This review covers the DUF3562 domain-containing protein from *Georgenia yuyongxinii* as the target of an antibody Fv, a paired heavy and light variable domain. The site was awkward because it was greasy and charged at once. Its helices presented a nonpolar surface built from leucines, valines and alanines, but acidic D12 and E28, basic R40, and the histidines H29 and H35 were set among them. A binder therefore had to cover the nonpolar patches without leaving those charges unanswered.

Target sequence: MASRADELHQLDMIIERLAGAHAGTPREHIVATVHAAYARFDASPVRDFVPMLVERAVRRQLGSPVAQAS

Starting antibody, heavy and light chains: VH: EVQLLESGGGLVQPGGSLRLSCAASGFTLSDYRMSWVRQAPGKGLELVSDIGEKSLDSATYYSDSVKDRFTISRDDSKNTLYLQMNSLRAEDTAVYYCTVSVDDPLDYWGQGTLVTVSS VL: DIQLTQSPSSLSASVGDRVTITCRASQSVKFVRYDMLHWYQQKPGKAPKLLIYRASNLQSGVPSRFSGSGSGTDFTLTISSLQPEDFATYYCQHSRLPLGTFGGGTKVEIK

In silico complex, binder last:
Amino acid sequence: MASRADELHQLDMIIERLAGAHAGTPREHIVATVHAAYARFDASPVRDFVPMLVERAVRRQLGSPVAQAS
Amino acid sequence: EVQLLESGGGLVQPGGSLRLSCAASGFTLSDYRMSWVRQAPGKGLELVSDIGEKSLDSATYYSDSVKDRFTISRDDSKNTLYLQMNSLRAEDTAVYYCTVSVDDPLDYWGQGTLVTVSS
Amino acid sequence: DIQLTQSPSSLSASVGDRVTITCRASQSVKFVRYDMLHWYQQKPGKAPKLLIYRASNLQSGVPSRFSGSGSGTDFTLTISSLQPEDFATYYCQHSRLPLGTFGGGTKVEIK
Repeated sequence: MASRADELHQLDMIIERLAGAHAGTPREHIVATVHAAYARFDASPVRDFVPMLVERAVRRQLGSPVAQAS
Repeated sequence: EVQLLESGGGLVQPGGSLRLSCAASGFTLSDYRMSWVRQAPGKGLELVSDIGEKSLDSATYYSDSVKDRFTISRDDSKNTLYLQMNSLRAEDTAVYYCTVSVDDPLDYWGQGTLVTVSS
Repeated sequence: DIQLTQSPSSLSASVGDRVTITCRASQSVKFVRYDMLHWYQQKPGKAPKLLIYRASNLQSGVPSRFSGSGSGTDFTLTISSLQPEDFATYYCQHSRLPLGTFGGGTKVEIK
């Protein structure tokens, strides 16, 4: 069930994934961007895809990650 | 040097309209969440409206006290934020501040513009 | 919506005193591991100024006598040694949900 607590847990994992993919971007900026994207869905009645839509929007805003180990 | 300069305040009768402007310099306005915050004389702060950054589809939000009467917008070519205020009421009398958020809090504030709604 | 209750609504203190202002939220303002609660100072006739962001982070240029603490629903702004220039009204504000709201303010008067 897509409770708000479950959404936040998924967003935590998304933040970790984005931080790993965007090592040159401060974590606090990533968190703020995810939070801003998530806020757009606050009034949405259908929530099953909210974490996925948030991740997609944030990836678009942050741009494509650069290969970190290369 | 971030600068926010509000204008457009004044005296207006109940039921009237005003448009507030906030000219931004030192940054690209559409890259950040922008807000209007008001303060009635001798009272606290009220966040009136937000508009999100363009890259996150410029989502808009309004307090219940102004919903359907006020419209937040921006003109990217002029680097200017607007608040269109319609159907004004005495309780809308306040100083209106323009603010910008970098990474969530309201980081920078203009000097404010006074709106007085009086019969 | 999330309601913020500040206390006290006003206080008087002497220069050098430790001052504590509280802000209580009607529900958690935590986003993931971050408390979306901010503190502002407003002097008479001036626009508010950000002091503390995300509960405990001191904004650049703010004196170290200001500090923030708390998590979830209960937050505190502390001025460790009150100075004459700290005469002001202090507001908490959450950004956890759109639209964020402010607390009612705490007016600090210097004796």

Residues were numbered sequentially along each chain, not by an antibody scheme. The structures were modelled, and each verdict on binding came from a computed judgement of the interface, never from an experiment.

In the starting model, light F31 covered L8, L11, V31, V34, H35 and Y38 of the target. Heavy D57 formed a salt bridge with R40, and light R54 formed one with E28. Heavy D103 hydrogen-bonded to H29. Each mutant below was compared with the parent sequence, meaning the best design up to that point.

## Trial 1: light position 34

The mutation was Y to T at position 34 of the light chain, in CDR-L1. Predicted affinity for the target improved, and the mutant became the new parent sequence. Y34 had packed against V31 of the target, whereas T34 only grazed it. The smaller side chain thus made less contact, not more, so the contacts did not explain the gain. They did suggest that a large aromatic ring was not needed here.

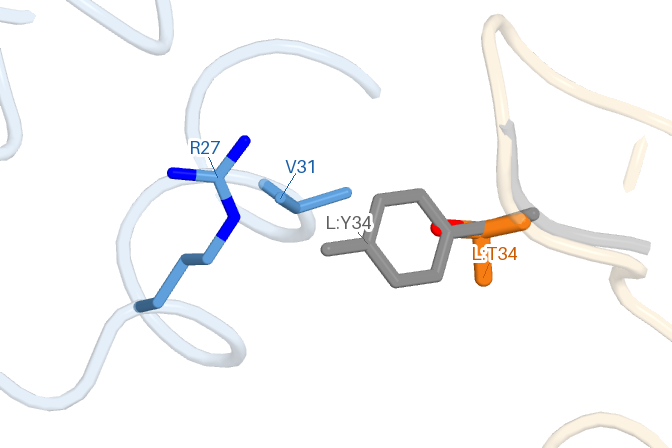
Close-up of Y to T at light position 34, with the old side chain in gray, the new one in orange, and target residues R27 and V31 in blue. These views use one predicted model apiece and draw its polar contacts as dashes; the discussion ignores those that don't recur across predictions.

## Trial 2: heavy position 103, light positions 95 and 96

This mutant combined D to I at heavy position 103, in CDR-H3, with S to T at light position 95 and R to K at light position 96, both in CDR-L3. It was predicted to bind far more weakly than the parent sequence, which was kept. D103 had hydrogen-bonded to H29 and packed on H29 and A32; I103 kept only the packing on A32. T95 gained a backbone hydrogen bond to H35, K96 retained the one R96 had made, and heavy S55 picked up a hydrogen bond to Q61. The lost polar link to H29 may have mattered, but three mutations had changed together.

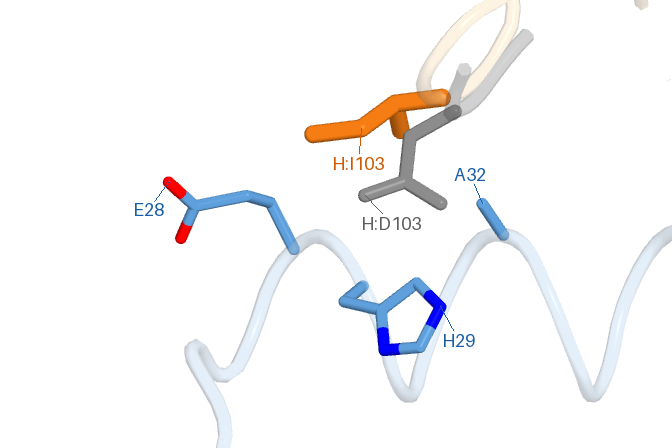
Close-up of D to I at heavy position 103, with target residues E28, H29 and A32.

## Trial 3: heavy position 103 alone

Here D to I at heavy position 103 was made by itself. The mutant was expected to bind the target much less readily, and the parent sequence stood. I103 packed on A32 and E28 but lost both the hydrogen bond and the packing that D103 had given to H29. Isoleucine cannot replace a side-chain hydrogen bond, which probably contributed to the fall. This test showed that the mutation was enough to spoil the prediction in this parent, without clearing the two light-chain changes tried alongside it earlier.

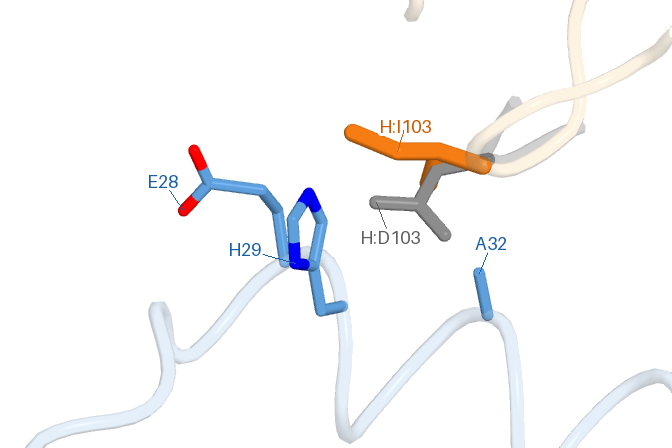
Close-up of D to I at heavy position 103 as a single change, with target residues E28, H29 and A32.

## Trial 4: heavy position 57, light positions 31 and 33

Three mutations were combined: D to E at heavy position 57, in CDR-H2, and F to W at position 31 and R to Y at position 33 of the light chain, both in CDR-L1. The mutant was modelled as associating far less readily than the parent sequence, which was retained. In the parent, D57 bridged to R40, F31 covered the broad nonpolar patch from L8 to Y38, and R33 formed a salt bridge with D12. No reliable placement emerged for the mutant, so its new contacts could not be read. Tyrosine could not have supplied the positive charge that had faced D12, one possible cost among several.

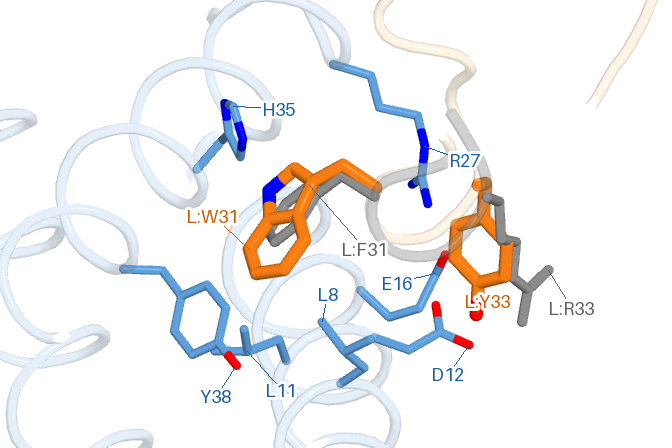
Close-up of F to W at light position 31 and R to Y at light position 33, laid onto the earlier design's pose, with target residues L8, L11, D12, E16, R27, H35 and Y38.

## Trial 5: heavy positions 56 and 59, light position 36

This mutant carried L to Q at position 56 and A to D at position 59 of the heavy chain, both in CDR-H2, plus M to I at light position 36, in CDR-L1. Its predicted affinity for the target worsened greatly, and the parent sequence was kept. L56 had packed on A36, A59 on R40 and light M36 on H35. Again the model did not settle on a trustworthy arrangement. Polar glutamine was probably a poorer match than leucine for A36, but the combined result could not be assigned to any one position.

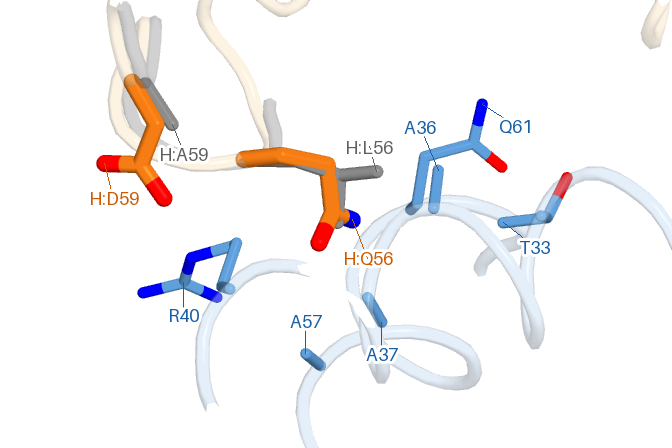
Close-up of L to Q at heavy position 56 and A to D at heavy position 59, laid onto the earlier design's pose, with target residues T33, A36, A37, R40, A57 and Q61.

## Trial 6: heavy position 103, light positions 34 and 95

The mutations were D to I at heavy position 103, T to I at light position 34 and S to T at light position 95. This mutant was predicted to bind more strongly than the parent sequence, and all three changes were carried forward. The modelled pose shifted. I103 now packed on both H29 and A32, though without the old hydrogen bond, and I34 packed on E28 and V31 where T34 had only grazed V31. T95, like S95, merely brushed H35.

Elsewhere, heavy D50 gained a salt bridge with R40, and heavy R33 packed on R40 despite their like charges. Packing by heavy S55 on Q61, L56 on A36 and D57 on R40 was lost. The new acidic partner for R40 may have helped, but the effects could not be separated.

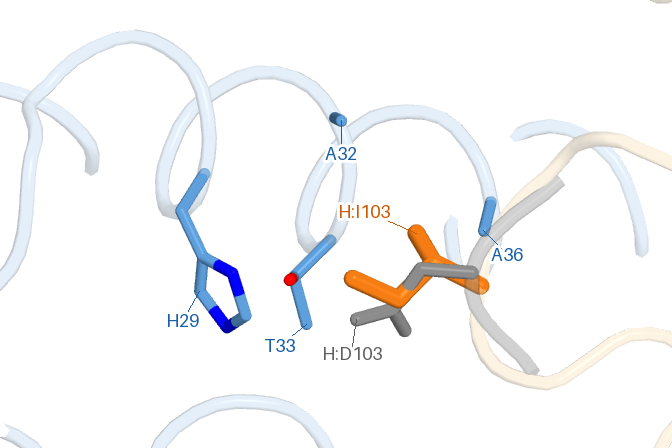
Close-up of D to I at heavy position 103, with the old binder laid onto the new pose and target residues H29, A32, T33 and A36.

## Trial 7: heavy positions 33 and 50, light position 31

This set comprised R to N at position 33, in CDR-H1, and D to S at position 50, in CDR-H2, both in the heavy chain, with F to Y at light position 31. The mutant was expected to bind the target far less readily, so the parent sequence stayed. Heavy R33 had packed on R40, D50 had bridged to R40, and light F31 had covered L8, L11, V31, V34, H35 and Y38. No dependable pose was found for the mutant. Serine carries no charge to pair with R40, a likely weakness, though not one this combination could isolate.

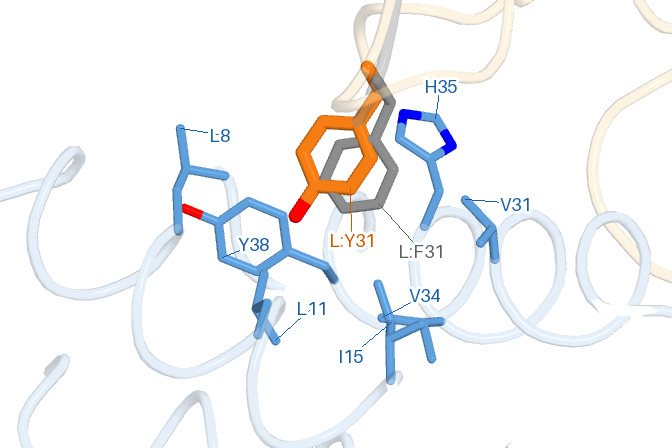
Close-up of F to Y at light position 31, laid onto the earlier design's pose, with target residues L8, L11, I15, V31, V34, H35 and Y38.

## Trial 8: heavy position 59, light positions 33 and 96

The mutant combined A to L at heavy position 59 with R to S at position 33 and R to K at position 96 of the light chain. It was modelled as associating more readily than the parent sequence, and it became the new parent. L59 kept the backbone hydrogen bond to R40 and added packing on R40 and F41. Light R33 had sat near the like-charged R27 of the target; S33 only grazed V31. K96 preserved the backbone hydrogen bond to H35, and light I34 also reached A32. Added nonpolar contact at position 59 was a plausible contributor, alongside the removal of a like charge near R27.

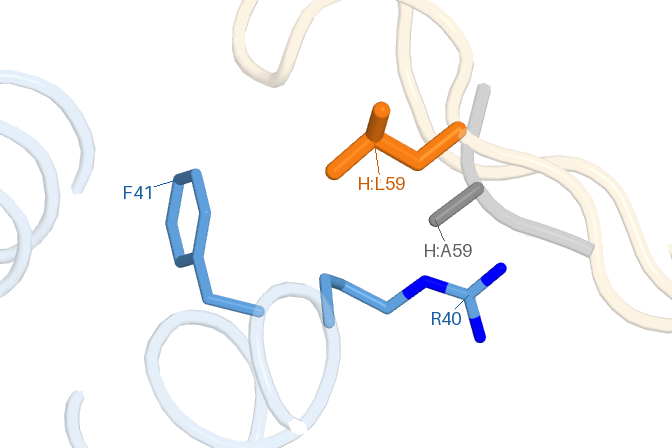
Close-up of A to L at heavy position 59, with target residues R40 and F41.

## Trial 9: heavy position 108

The single mutation was Y to E at heavy position 108, in CDR-H3. Predicted affinity was maintained, and the parent sequence was kept. The Y108 side chain had hydrogen-bonded to the backbone of A69, while E108 made no lasting contact with the target. That hydrogen bond therefore appeared to contribute little to the prediction.

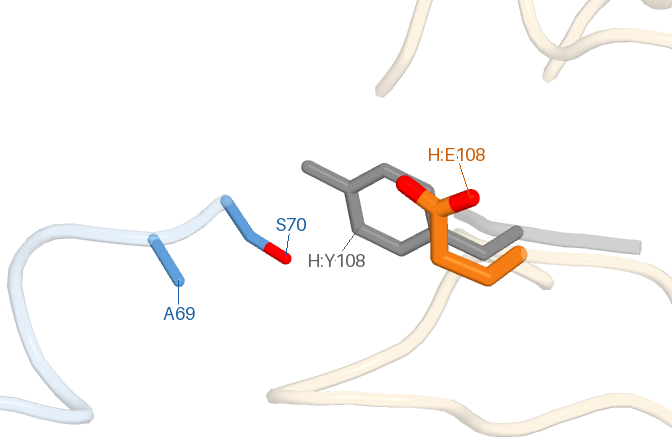
Close-up of Y to E at heavy position 108, with target residues A69 and S70.

## Trial 10: heavy positions 50, 56 and 103

Three heavy-chain mutations were made: D to E at position 50, L to G at position 56 and I to V at position 103. The mutant was predicted to bind far more weakly than the parent sequence, which remained in place. D50 had bridged to R40, but E50 held no stable contact despite its matching charge. L56 had packed on A37, R40, F41 and A57, all of which G56 lost. V103 kept A32 but not H29.

The backbone hydrogen bond from L59 to R40 and the packing of heavy Y61 on R40 also disappeared, while light R54 gained packing on E28. Glycine has no side chain with which to cover a nonpolar patch, so position 56 was a reasonable suspect, but not a proven one.

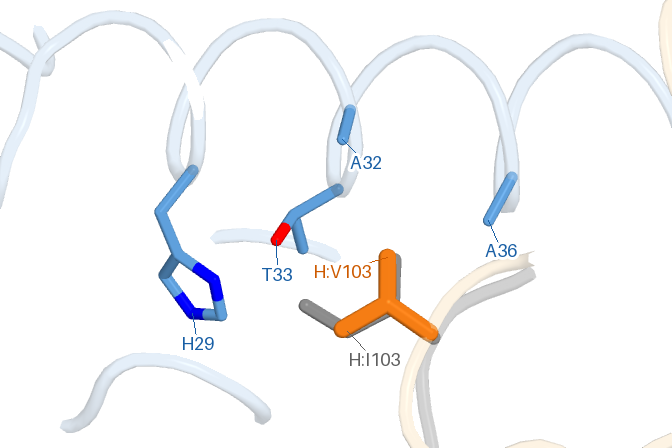
Close-up of I to V at heavy position 103, with target residues H29, A32, T33 and A36.

## Trial 11: heavy position 104

The mutation was D to S at heavy position 104, in CDR-H3. The mutant was expected to bind the target about as before, and the parent sequence was retained. D104 had only grazed A32, and S104 made no durable contact. With so little touching at the outset, there was probably little to lose.

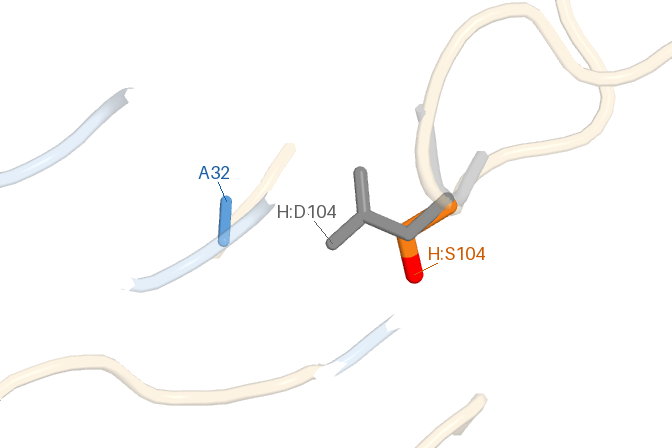
Close-up of D to S at heavy position 104, with target residue A32.

## Trial 12: heavy position 108 again

This time Y to F was tested at heavy position 108. The mutant was modelled as associating about as readily as the parent sequence, which was kept. Phenylalanine lacks the hydroxyl of tyrosine, and the hydrogen bond to the backbone of A69 was gone. F108 found no steady contact in its place, and I103 lost its packing on H29. The unchanged prediction again suggested that the link to A69 was dispensable.

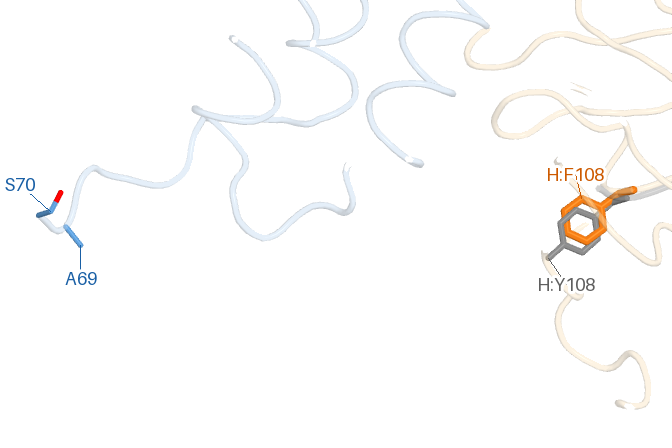
Close-up of Y to F at heavy position 108, with target residues A69 and S70.

## Trial 13: heavy position 59 again

The mutation was L to I at heavy position 59. Predicted affinity for the target held about level, and the parent sequence stayed. I59 reproduced the contacts of L59: a backbone hydrogen bond to R40 and packing on R40 and F41. The two side chains are similar in size and equally nonpolar, which probably explains the result.

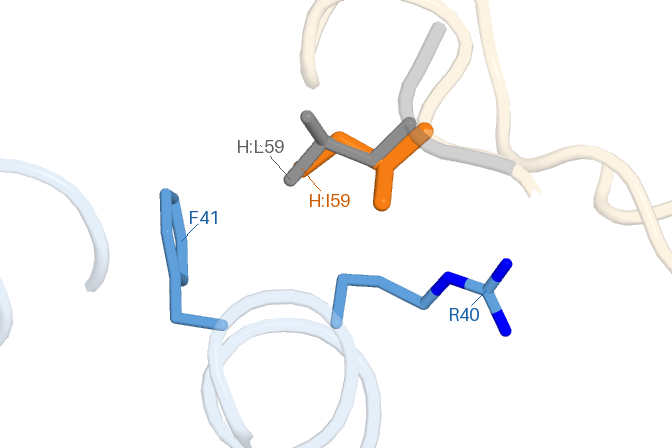
Close-up of L to I at heavy position 59, with target residues R40 and F41.

## Trial 14: heavy positions 33, 104 and 108

This heavy-chain mutant combined R to N at position 33, D to E at position 104 and Y to W at position 108. It was predicted to bind more weakly than the parent sequence, which was kept. N33 still packed on R40, but neither E104 nor W108 held a steady contact. I103 exchanged H29 for T33, and light T95 gained a backbone hydrogen bond to H35. L59 lost its packing on R40, and light N57 lost its hydrogen bond to E28. These scattered losses may have contributed, but the contacts did not single out a cause.

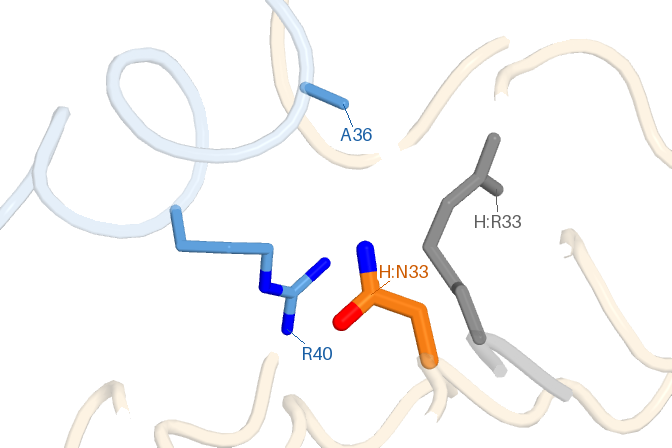
Close-up of R to N at heavy position 33, with target residues A36 and R40.

## Trial 15: heavy positions 56 and 59, light position 96

The mutations were L to F at position 56 and L to A at position 59 of the heavy chain, with K to E at light position 96. The mutant was expected to bind the target much less readily, and the parent sequence stood. F56 packed on the same four residues as L56. A59 kept the backbone hydrogen bond to R40 but lost the packing on R40 and F41. E96 kept its backbone hydrogen bond to H35 and added another. The smaller side chain at position 59 probably cost some nonpolar contact, but the listed contacts did not account for so large a fall.

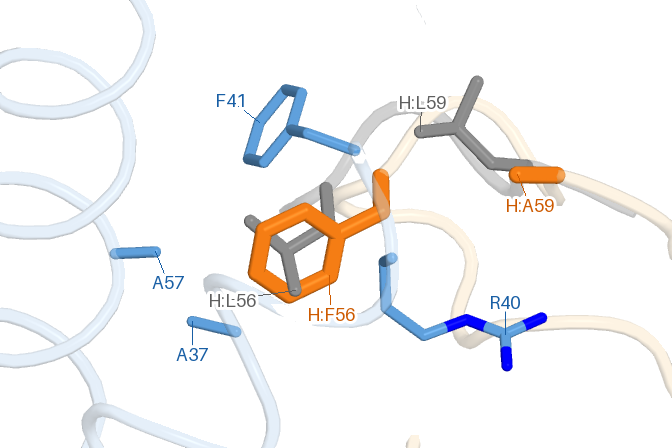
Close-up of L to F at heavy position 56 and L to A at heavy position 59, with target residues A37, R40, F41 and A57.

## Trial 16: heavy position 32

The mutation was Y to S at heavy position 32, in CDR-H1. The mutant was modelled as associating about as readily as the parent sequence, which was retained. Y32 had barely reached A67, and S32 made no stable contact. The ring probably contributed little at this edge of the site.

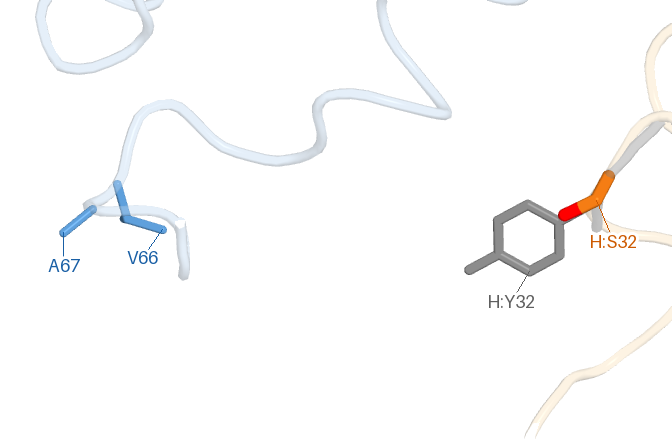
Close-up of Y to S at heavy position 32, with target residues V66 and A67.

## The final design and what the target wants

The best design overall was the mutant from trial 8, predicted to bind far more strongly than the starting antibody. It carried A59L and D103I in the heavy chain, and R33S, Y34I, S95T and R96K in the light chain.

Final antibody, heavy and light chains: VH: EVQLLESGGGLVQPGGSLRLSCAASGFTLSDYRMSWVRQAPGKGLELVSDIGEKSLDSLTYYSDSVKDRFTISRDDSKNTLYLQMNSLRAEDTAVYYCTVSVIDPLDYWGQGTLVTVSS VL: DIQLTQSPSSLSASVGDRVTITCRASQSVKFVSIDMLHWYQQKPGKAPKLLIYRASNLQSGVPSRFSGSGSGTDFTLTISSLQPEDFATYYCQHTKLPLGTFGGGTKVEIK

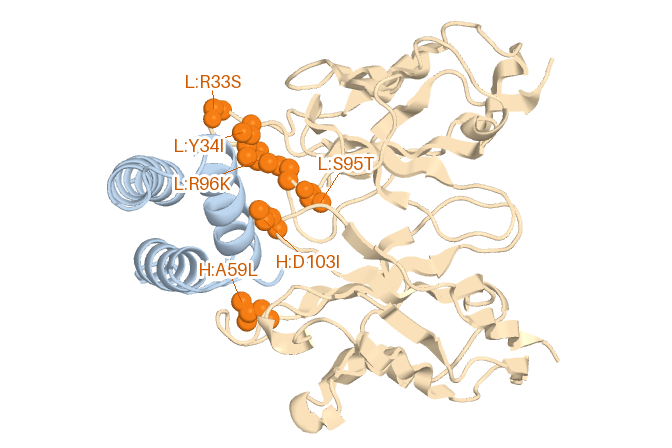
The whole final complex, with the target in pale blue, the binder in pale orange, and the side chains that differ from the start shown as orange spheres.

The predictions favored nonpolar side chains over the helical surface. Light F31 covered its broadest patch; tryptophan and tyrosine there appeared only in combinations that failed. Heavy L56 covered A37, R40, F41 and A57, and its replacements likewise failed only in company. At heavy position 59, leucine and isoleucine were interchangeable. At light position 34, threonine outperformed tyrosine, and isoleucine later succeeded as part of a group.

Charge needed placing as well as matching. In the final pose, heavy D50 answered R40 and light R54 answered E28. Glutamate at position 50 lost its contact, so the same charge on a longer side chain was not a safe substitute. At light position 96, arginine and lysine both kept the backbone hydrogen bond to H35; glutamate did too, yet appeared in a mutant that fared far worse.

Heavy position 103 depended on context: isoleucine failed alone in the earlier pose but belonged to the group that improved the prediction as the pose shifted. Heavy positions 32, 104 and 108 tolerated the single changes tried, so they look better suited to tuning other properties than to seeking affinity. The predictions advise against trimming or polarizing the nonpolar core, removing the acidic partner of R40, or judging a mutation apart from its pose.